# Editing a minibinder against an HNH nuclease domain protein

A tryptophan sits on a helix of our target, an HNH nuclease domain-containing protein from Bacillota, among hydrophobic neighbours and loops rich in polar side chains. Facing it is a 78-residue helical minibinder. Every structure and binding outcome here is computed, not measured.

Target, possibly one domain of the full protein: MSEGLSKTAFYKWVLIAYEYSCAVCGFNVQLGNQSVALEAAHIQWHQAGGPDREENGLALCSLHHKLFDRGVFMVSSNRKLYVAESAHGSRGFDDWLMKFHGREIRSPIHPDYSPSQQYINWHEREVFKGRLDSGF

Starting binder: MSVKEEAAETVEELKRKAASQGVDTKEFKELLSAIESMSVVDIFFDINYLIKKNNLLSRPQFSSLMYYFRELDKRENQ

In silico complex, binder last:
Amino acid sequence: MSEGLSKTAFYKWVLIAYEYSCAVCGFNVQLGNQSVALEAAHIQWHQAGGPDREENGLALCSLHHKLFDRGVFMVSSNRKLYVAESAHGSRGFDDWLMKFHGREIRSPIHPDYSPSQQYINWHEREVFKGRLDSGF
Amino acid sequence: MSVKEEAAETVEELKRKAASQGVDTKEFKELLSAIESMSVVDIFFDINYLIKKNNLLSRPQFSSLMYYFRELDKRENQ
């Protein structure tokens, strides 16, 4: 049984909370009244018990959503973005990801919807590709 | 007062504000007629669109309204 909002409601409230803009880059393309390539990301994945609540959500464009789920970057408890040390590239990497490293992401419209520490900790531990770990 | 009655009062207030600014109120009337069949999140999705399209509220006013509607949603769905 799901906890909290329905999946559809979760998506809508998260996008509303971030004013239909990617929390990383501000991407905000609408066609009529529908956002394009903007998604509600779980910080702690649903299949790992992450609830459908705004504090477990981020509005991310499709690019940053995919990078987030692959652990290429994380968001800290003070809403700063950190890129995994093993991530690399050139122009596209710099332009679309690395320039945000160490910077604060966009805040939601109300502070109660800010990412919660427990979900951030889960993502950092289980998903983020941080420092090259000598073990794994 | 029911969740839908509270939502309808909000749409009525926004409609009056829009009218005072010379904005066409057709879409507000359409929303009012549909409220009873809509979920709270869908009502607020339409409210958000109308507020932004017509520049009806400041960012802090919108933030407070979203918080209120999110609380209405909790009441209706637990």

That tryptophan is the target's Trp13, and the binder's third and fourth helices both touch it. A script chooses the edits, and each candidate is built from and compared with the incumbent, the best design so far.

## p.Phe45Trp

Would you expect p.Phe45Trp to destabilise the complex? No, it is predicted to stabilise it greatly, and this candidate becomes the incumbent.

On the binder's third helix, Phe45 touches only the target's Tyr20. Tryptophan keeps that contact, spreads across the target's Lys12, Leu15 and Ile16, and hydrogen-bonds to its Asn33, backbone included. The binder's Asp46, Asn48 and Tyr49 also gain contacts. A larger ring with a hydrogen-bond donor seems to suit this greasy, polar-edged patch.

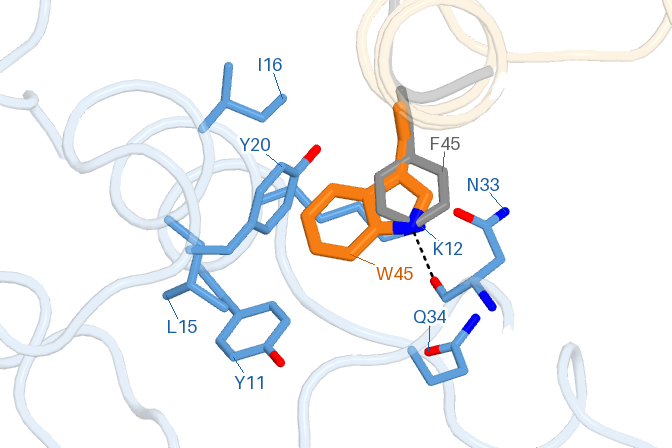
The p.Phe45Trp edit by the target's Lys12, Leu15, Ile16, Tyr20 and Asn33, with the old side chain gray, the new one orange and target residues blue. The close-ups each come from a single predicted structure, whose polar contacts are dashed; some don't hold up in repeat predictions, and the text doesn't count them.

## p.Lys52Arg and p.Met66Ala

What do p.Lys52Arg and p.Met66Ala together do to affinity? They raise it in the prediction, and both are carried forward.

On helix three, Arg52 lies against the target's Tyr20 as lysine did, adding hydrogen bonds to Tyr20 and Gln30. On helix four, Ala66 gives up methionine's packing against the target's Trp13, Ile16, Ala17 and Tyr113. Arginine's new bonds may outweigh that loss, or alanine may relieve crowding; the pair cannot tell us which.

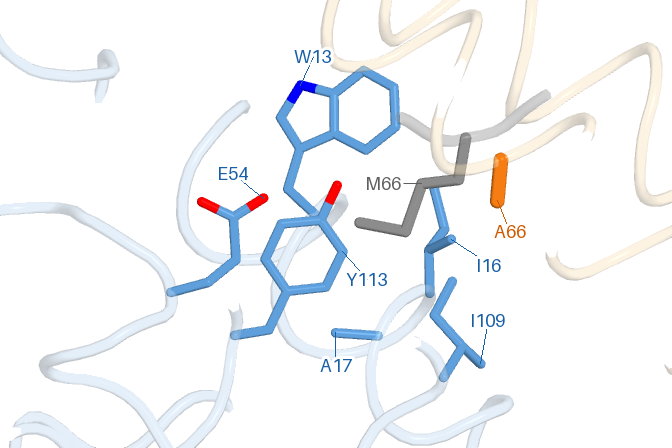
The p.Met66Ala edit near the target's Trp13, Ile16, Ala17 and Tyr113.

## p.Phe44Arg

How does the p.Phe44Arg variant compare with the incumbent? Its predicted affinity falls far short, and it is dropped.

Phe44, on the binder's third helix, rests against the target's Trp13 and Ile16. The arginine variant cannot be placed reliably, so its contacts are unknown. Burying a charge against these hydrophobic residues is the likely problem.

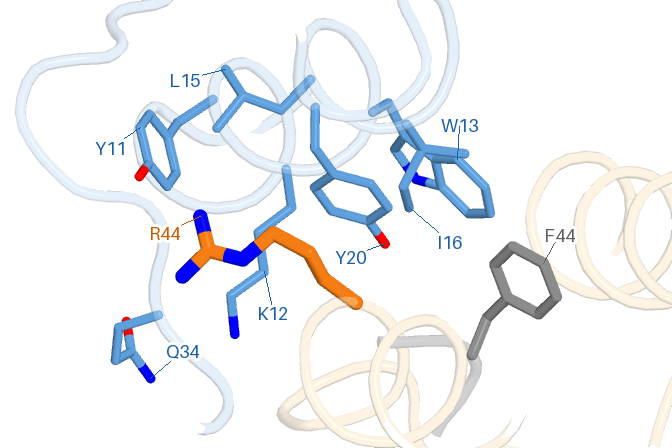
The p.Phe44Arg variant laid onto the earlier design's pose, near the target's Lys12, Trp13 and Ile16.

## p.Trp45Gln and p.Asp73Tyr

If p.Trp45Gln and p.Asp73Tyr went in, would the complex be more or less stable? Less stable, as modelled, so neither stays.

Gln45 still hydrogen-bonds to the backbone of the target's Asn33 but leaves Lys12, Leu15, Ile16 and Tyr20. On helix four, Tyr73 touches the target's Leu5 and Trp13 but lacks aspartate's hydrogen bond to Trp13. The missing tryptophan surface is a plausible cause, though either edit could contribute.

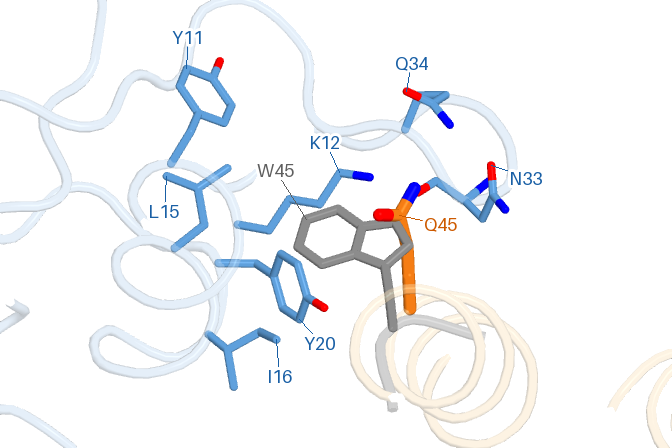
The p.Trp45Gln edit among the target's Lys12, Leu15, Ile16, Tyr20 and Asn33.

## p.Phe44Ile and p.Asn48Gln

Are p.Phe44Ile and p.Asn48Gln harmful or helpful? The pair is predicted to be roughly neutral, and the incumbent stands.

Both sit on helix three. Ile44 keeps the target's Trp13 but loses Ile16, while Gln48 retains asparagine's hydrogen bond to the target's Tyr20 and adds packing there. The binder's Asp73 also parts from Trp13. In this pairing, a smaller hydrophobic residue at 44 seems sufficient.

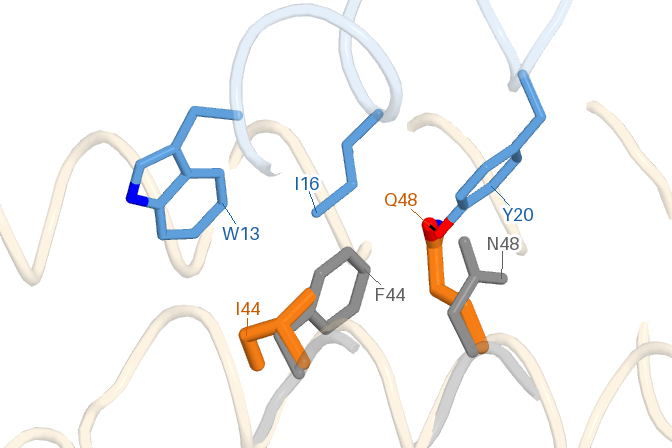
The p.Phe44Ile and p.Asn48Gln edits beside the target's Trp13, Ile16 and Tyr20.

## p.Val41Met

Is p.Val41Met an upgrade for binding? No, it is a predicted downgrade and is set aside.

Val41, on helix three, nestles against the target's Ala9, Lys12 and Trp13. Methionine loses Ala9, and the binder's Trp45 and Arg70 shed contacts too. A compact, branched side chain probably fits here better than a long, flexible one.

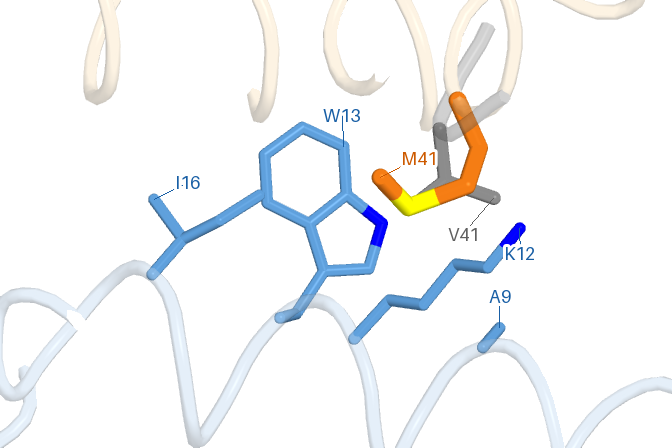
The p.Val41Met edit by the target's Ala9, Lys12, Trp13 and Ile16.

## p.Arg70Asn

Would you expect p.Arg70Asn to destabilise the complex? Yes, the model suggests it does, so arginine stays.

From helix four, Arg70 runs along the target's Leu5, Trp13 and Tyr113 and forms a salt bridge with Glu54. Asparagine keeps the aromatic neighbours but loses Leu5 and offers Glu54 only a neutral hydrogen bond. Length and positive charge both appear useful.

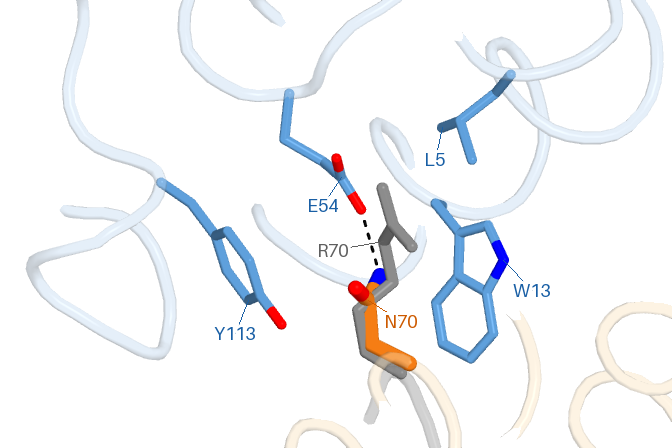
The p.Arg70Asn edit among the target's Leu5, Trp13, Glu54 and Tyr113.

## p.Arg52Pro and p.Phe69Tyr

What do p.Arg52Pro and p.Phe69Tyr do to affinity? They sharply reduce it in the prediction, and both are discarded.

Pro52 loses arginine's hold on the target's Tyr20 and Gln30, and contacts shift along the binder's third helix. Position 69, on helix four, only grazes the target's Trp13 with either ring. Proline, which tends to disrupt helices, is the likelier culprit, but it is not tested alone.

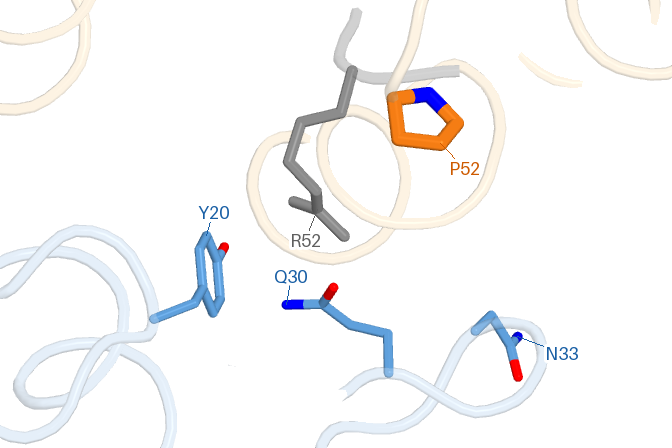
The p.Arg52Pro edit near the target's Tyr20, Gln30 and Asn33.

## p.Gln21Arg

How does the p.Gln21Arg variant compare with the incumbent? Its computed affinity is a close match, and the incumbent remains.

Position 21 lies on the binder's first helix, where neither side chain makes lasting contact with the target. The added charge is presumably too distant to matter.

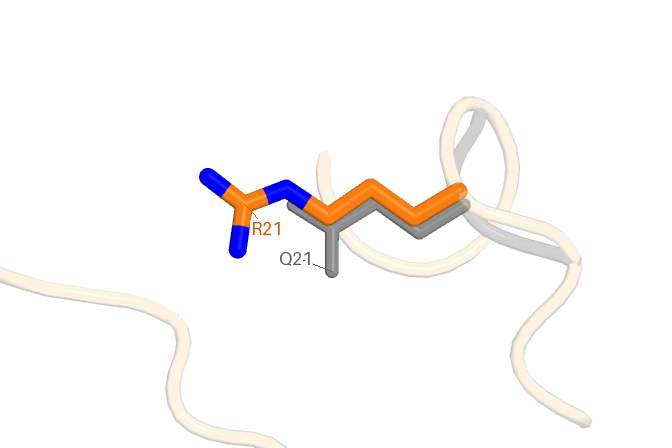
The p.Gln21Arg edit, with no target residue close enough to draw.

## p.Asp42Tyr and p.Ala66Met

With p.Asp42Tyr and p.Ala66Met, would the complex be more or less stable? Much less stable, the model says, and neither is kept.

On helix three, Tyr42 gives up aspartate's salt bridge with the target's Lys12, leaving a backbone hydrogen bond. The restored Met66 reaches only the target's Ile16, and the binder's Val41 loses its packing altogether. The lost charge pair, added bulk or both could be unseating this end of the helix.

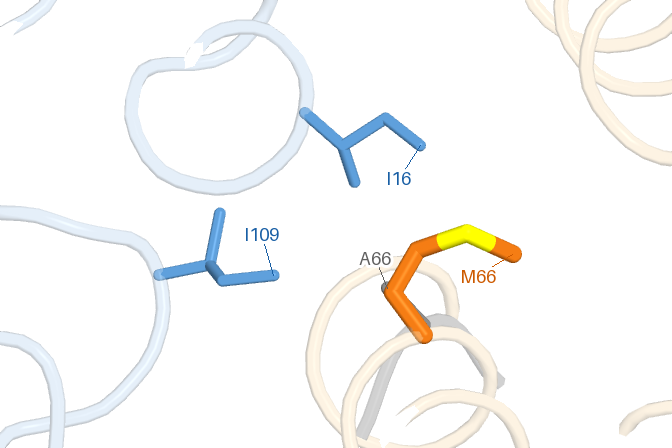
The p.Ala66Met edit near the target's Ile16 and Ile109.

## p.Ile35Val

Is p.Ile35Val harmful or helpful to the complex? Neither, by prediction, and it is not adopted.

Neither residue engages the target from this spot on the binder's second helix. The binder's Trp45 picks up the target's Tyr11, with no evident benefit.

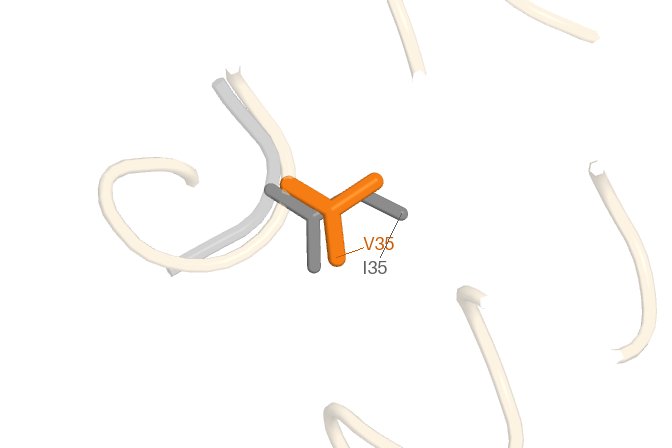
The p.Ile35Val edit, with no target residue near enough to show.

## p.Arg59Gly and p.Phe69Asn

Are p.Arg59Gly and p.Phe69Asn an upgrade for binding? No, together they are a predicted downgrade, and the incumbent holds.

Both are on helix four. Glycine removes Arg59's packing and salt bridge with the target's Glu19, while Asn69 loses phenylalanine's faint touch on the target's Trp13. The missing salt bridge is a reasonable suspect, but glycine and asparagine may also loosen the helix.

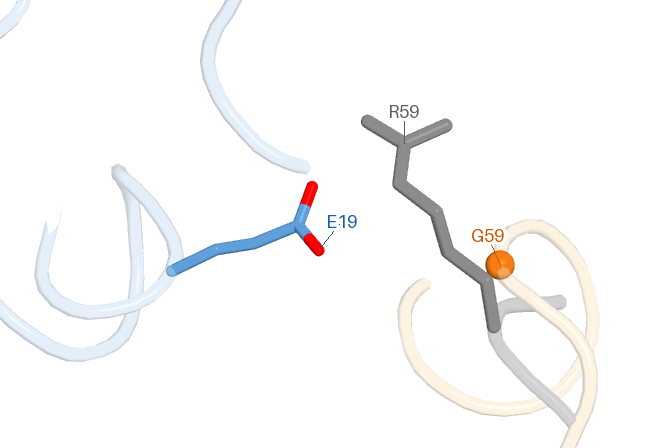
The p.Arg59Gly edit beside the target's Glu19.

## p.Tyr67His and p.Glu71Gln

Would you expect p.Tyr67His and p.Glu71Gln to destabilise the complex? No, predicted stability stays about the same, and the incumbent is retained.

Tyr67, on helix four, lies against the target's His110, Asp112 and Tyr113 and hydrogen-bonds to Asp112. Histidine keeps His110 and bonds to Tyr113 instead. The binder's Gln71 just brushes Tyr113, where glutamate had no lasting contact. This edge seems to accept either polar ring.

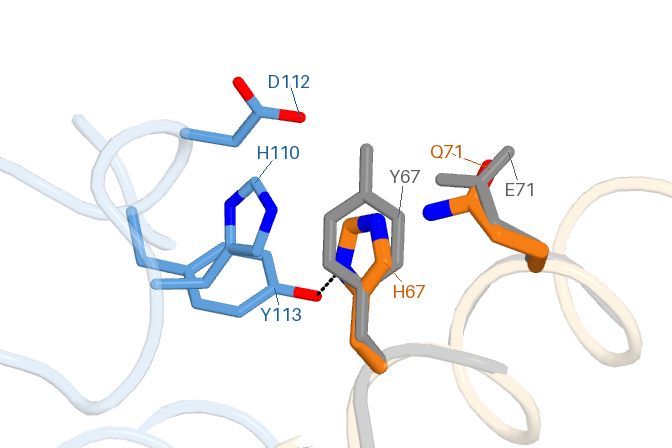
The p.Tyr67His and p.Glu71Gln edits by the target's His110, Asp112 and Tyr113.

## p.Arg52Tyr

What does p.Arg52Tyr do to affinity? It is predicted to reduce it steeply, so arginine remains.

The binder's Tyr52 rests against the target's Glu19 and Tyr20 but lacks arginine's hydrogen bonds to Tyr20 and Gln30. The earlier lysine lacked them too, so a flexible, positively charged side chain may matter as well. Packing alone appears a poor substitute.

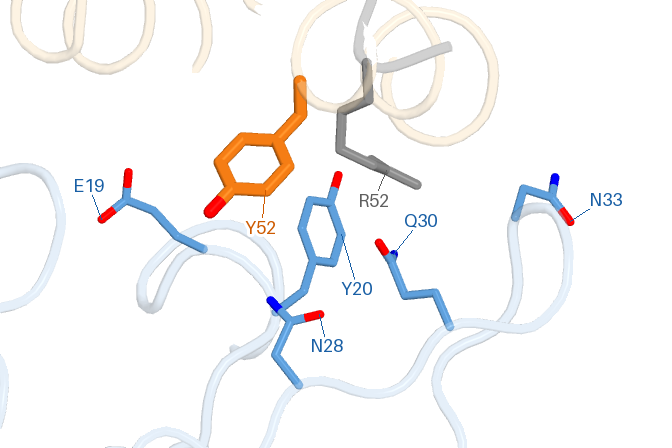
The p.Arg52Tyr edit near the target's Glu19, Tyr20 and Gln30.

## p.Trp45Asn and p.Ala66Leu

How does the variant with p.Trp45Asn and p.Ala66Leu compare with the incumbent? It falls far short in predicted affinity and is dropped.

Asn45 touches the target's Ile16 and hydrogen-bonds to Tyr20, but loses Lys12, Leu15 and Asn33. Leu66 fills in against the target's Trp13, Ile16 and Tyr113. That packing may fail to repay the loss of tryptophan, or may itself crowd the interface.

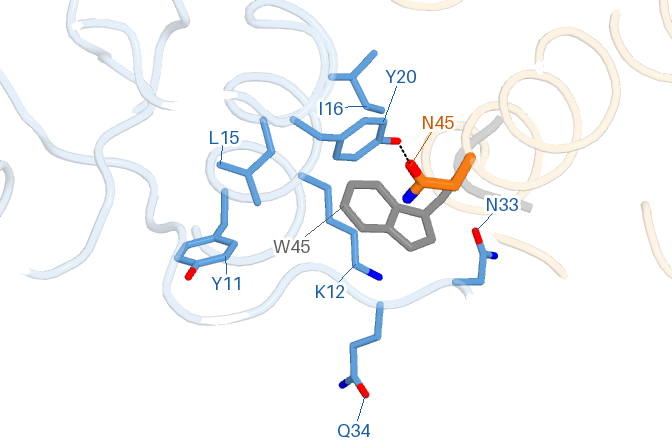
The p.Trp45Asn edit among the target's Lys12, Leu15, Ile16, Tyr20 and Asn33.

## p.Asn48Phe and p.Phe62Tyr

If p.Asn48Phe and p.Phe62Tyr went in, would the complex be more or less stable? About equally stable, as computed, so neither is taken up.

Phe48 trades asparagine's hydrogen bond to the target's Tyr20 for packing against Ile16 and Tyr20. On helix four, Tyr62 settles against the target's Ile16, Glu19 and Ile109, which phenylalanine only skimmed, and bonds to Ile16's backbone. The binder's Phe44, Trp45 and Asp73 each lose contacts, perhaps cancelling the gains.

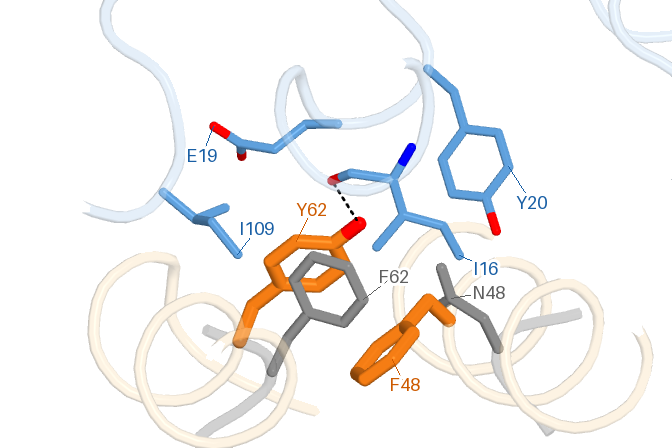
The p.Asn48Phe and p.Phe62Tyr edits by the target's Ile16, Glu19, Tyr20 and Ile109.

## The resulting design

The best design carries p.Phe45Trp, p.Lys52Arg and p.Met66Ala. It is predicted to bind far better than the starting binder, with a confidently modelled interface.

Final binder: MSVKEEAAETVEELKRKAASQGVDTKEFKELLSAIESMSVVDIFWDINYLIRKNNLLSRPQFSSLAYYFRELDKRENQ

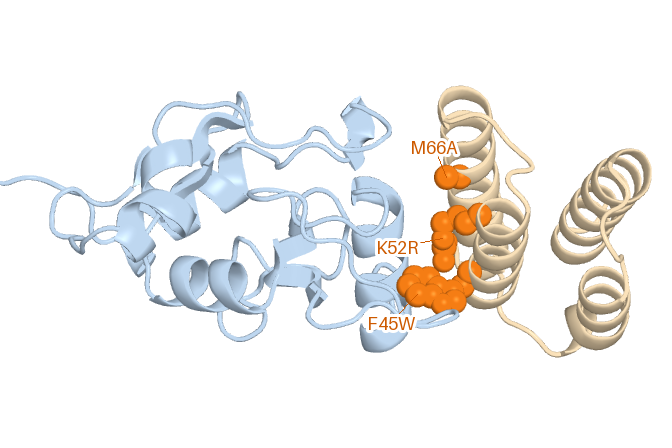
The whole final complex, with the target pale blue, the binder pale orange and side chains that differ from the start as orange spheres.

## What this target wants

The predictions favor a hydrophobic centre on the binder's third helix: compact valine at 41 and a nonpolar residue at 44 against the target's Trp13, and tryptophan at 45 spanning its Lys12, Leu15, Ile16 and Tyr20. That ring's breadth seems more important than its hydrogen bond to the side chain of the target's Asn33, which can vanish with little net change.

Around this centre, they favor binder Arg52 facing the target's Tyr20 and Gln30, and binder Arg70 paired with its Glu54. The binder's Asp42 and Arg59, paired with the target's Lys12 and Glu19, look worth keeping, though neither is tested alone. Alanine suffices at binder position 66, and 48, 62, 67 and 71 tolerate the paired swaps tried.

In the binder, the predictions argue against arginine at 44, methionine at 41, tyrosine at 52 and asparagine at 70. With less certainty, they also discourage small polar residues at 45 and proline at 52.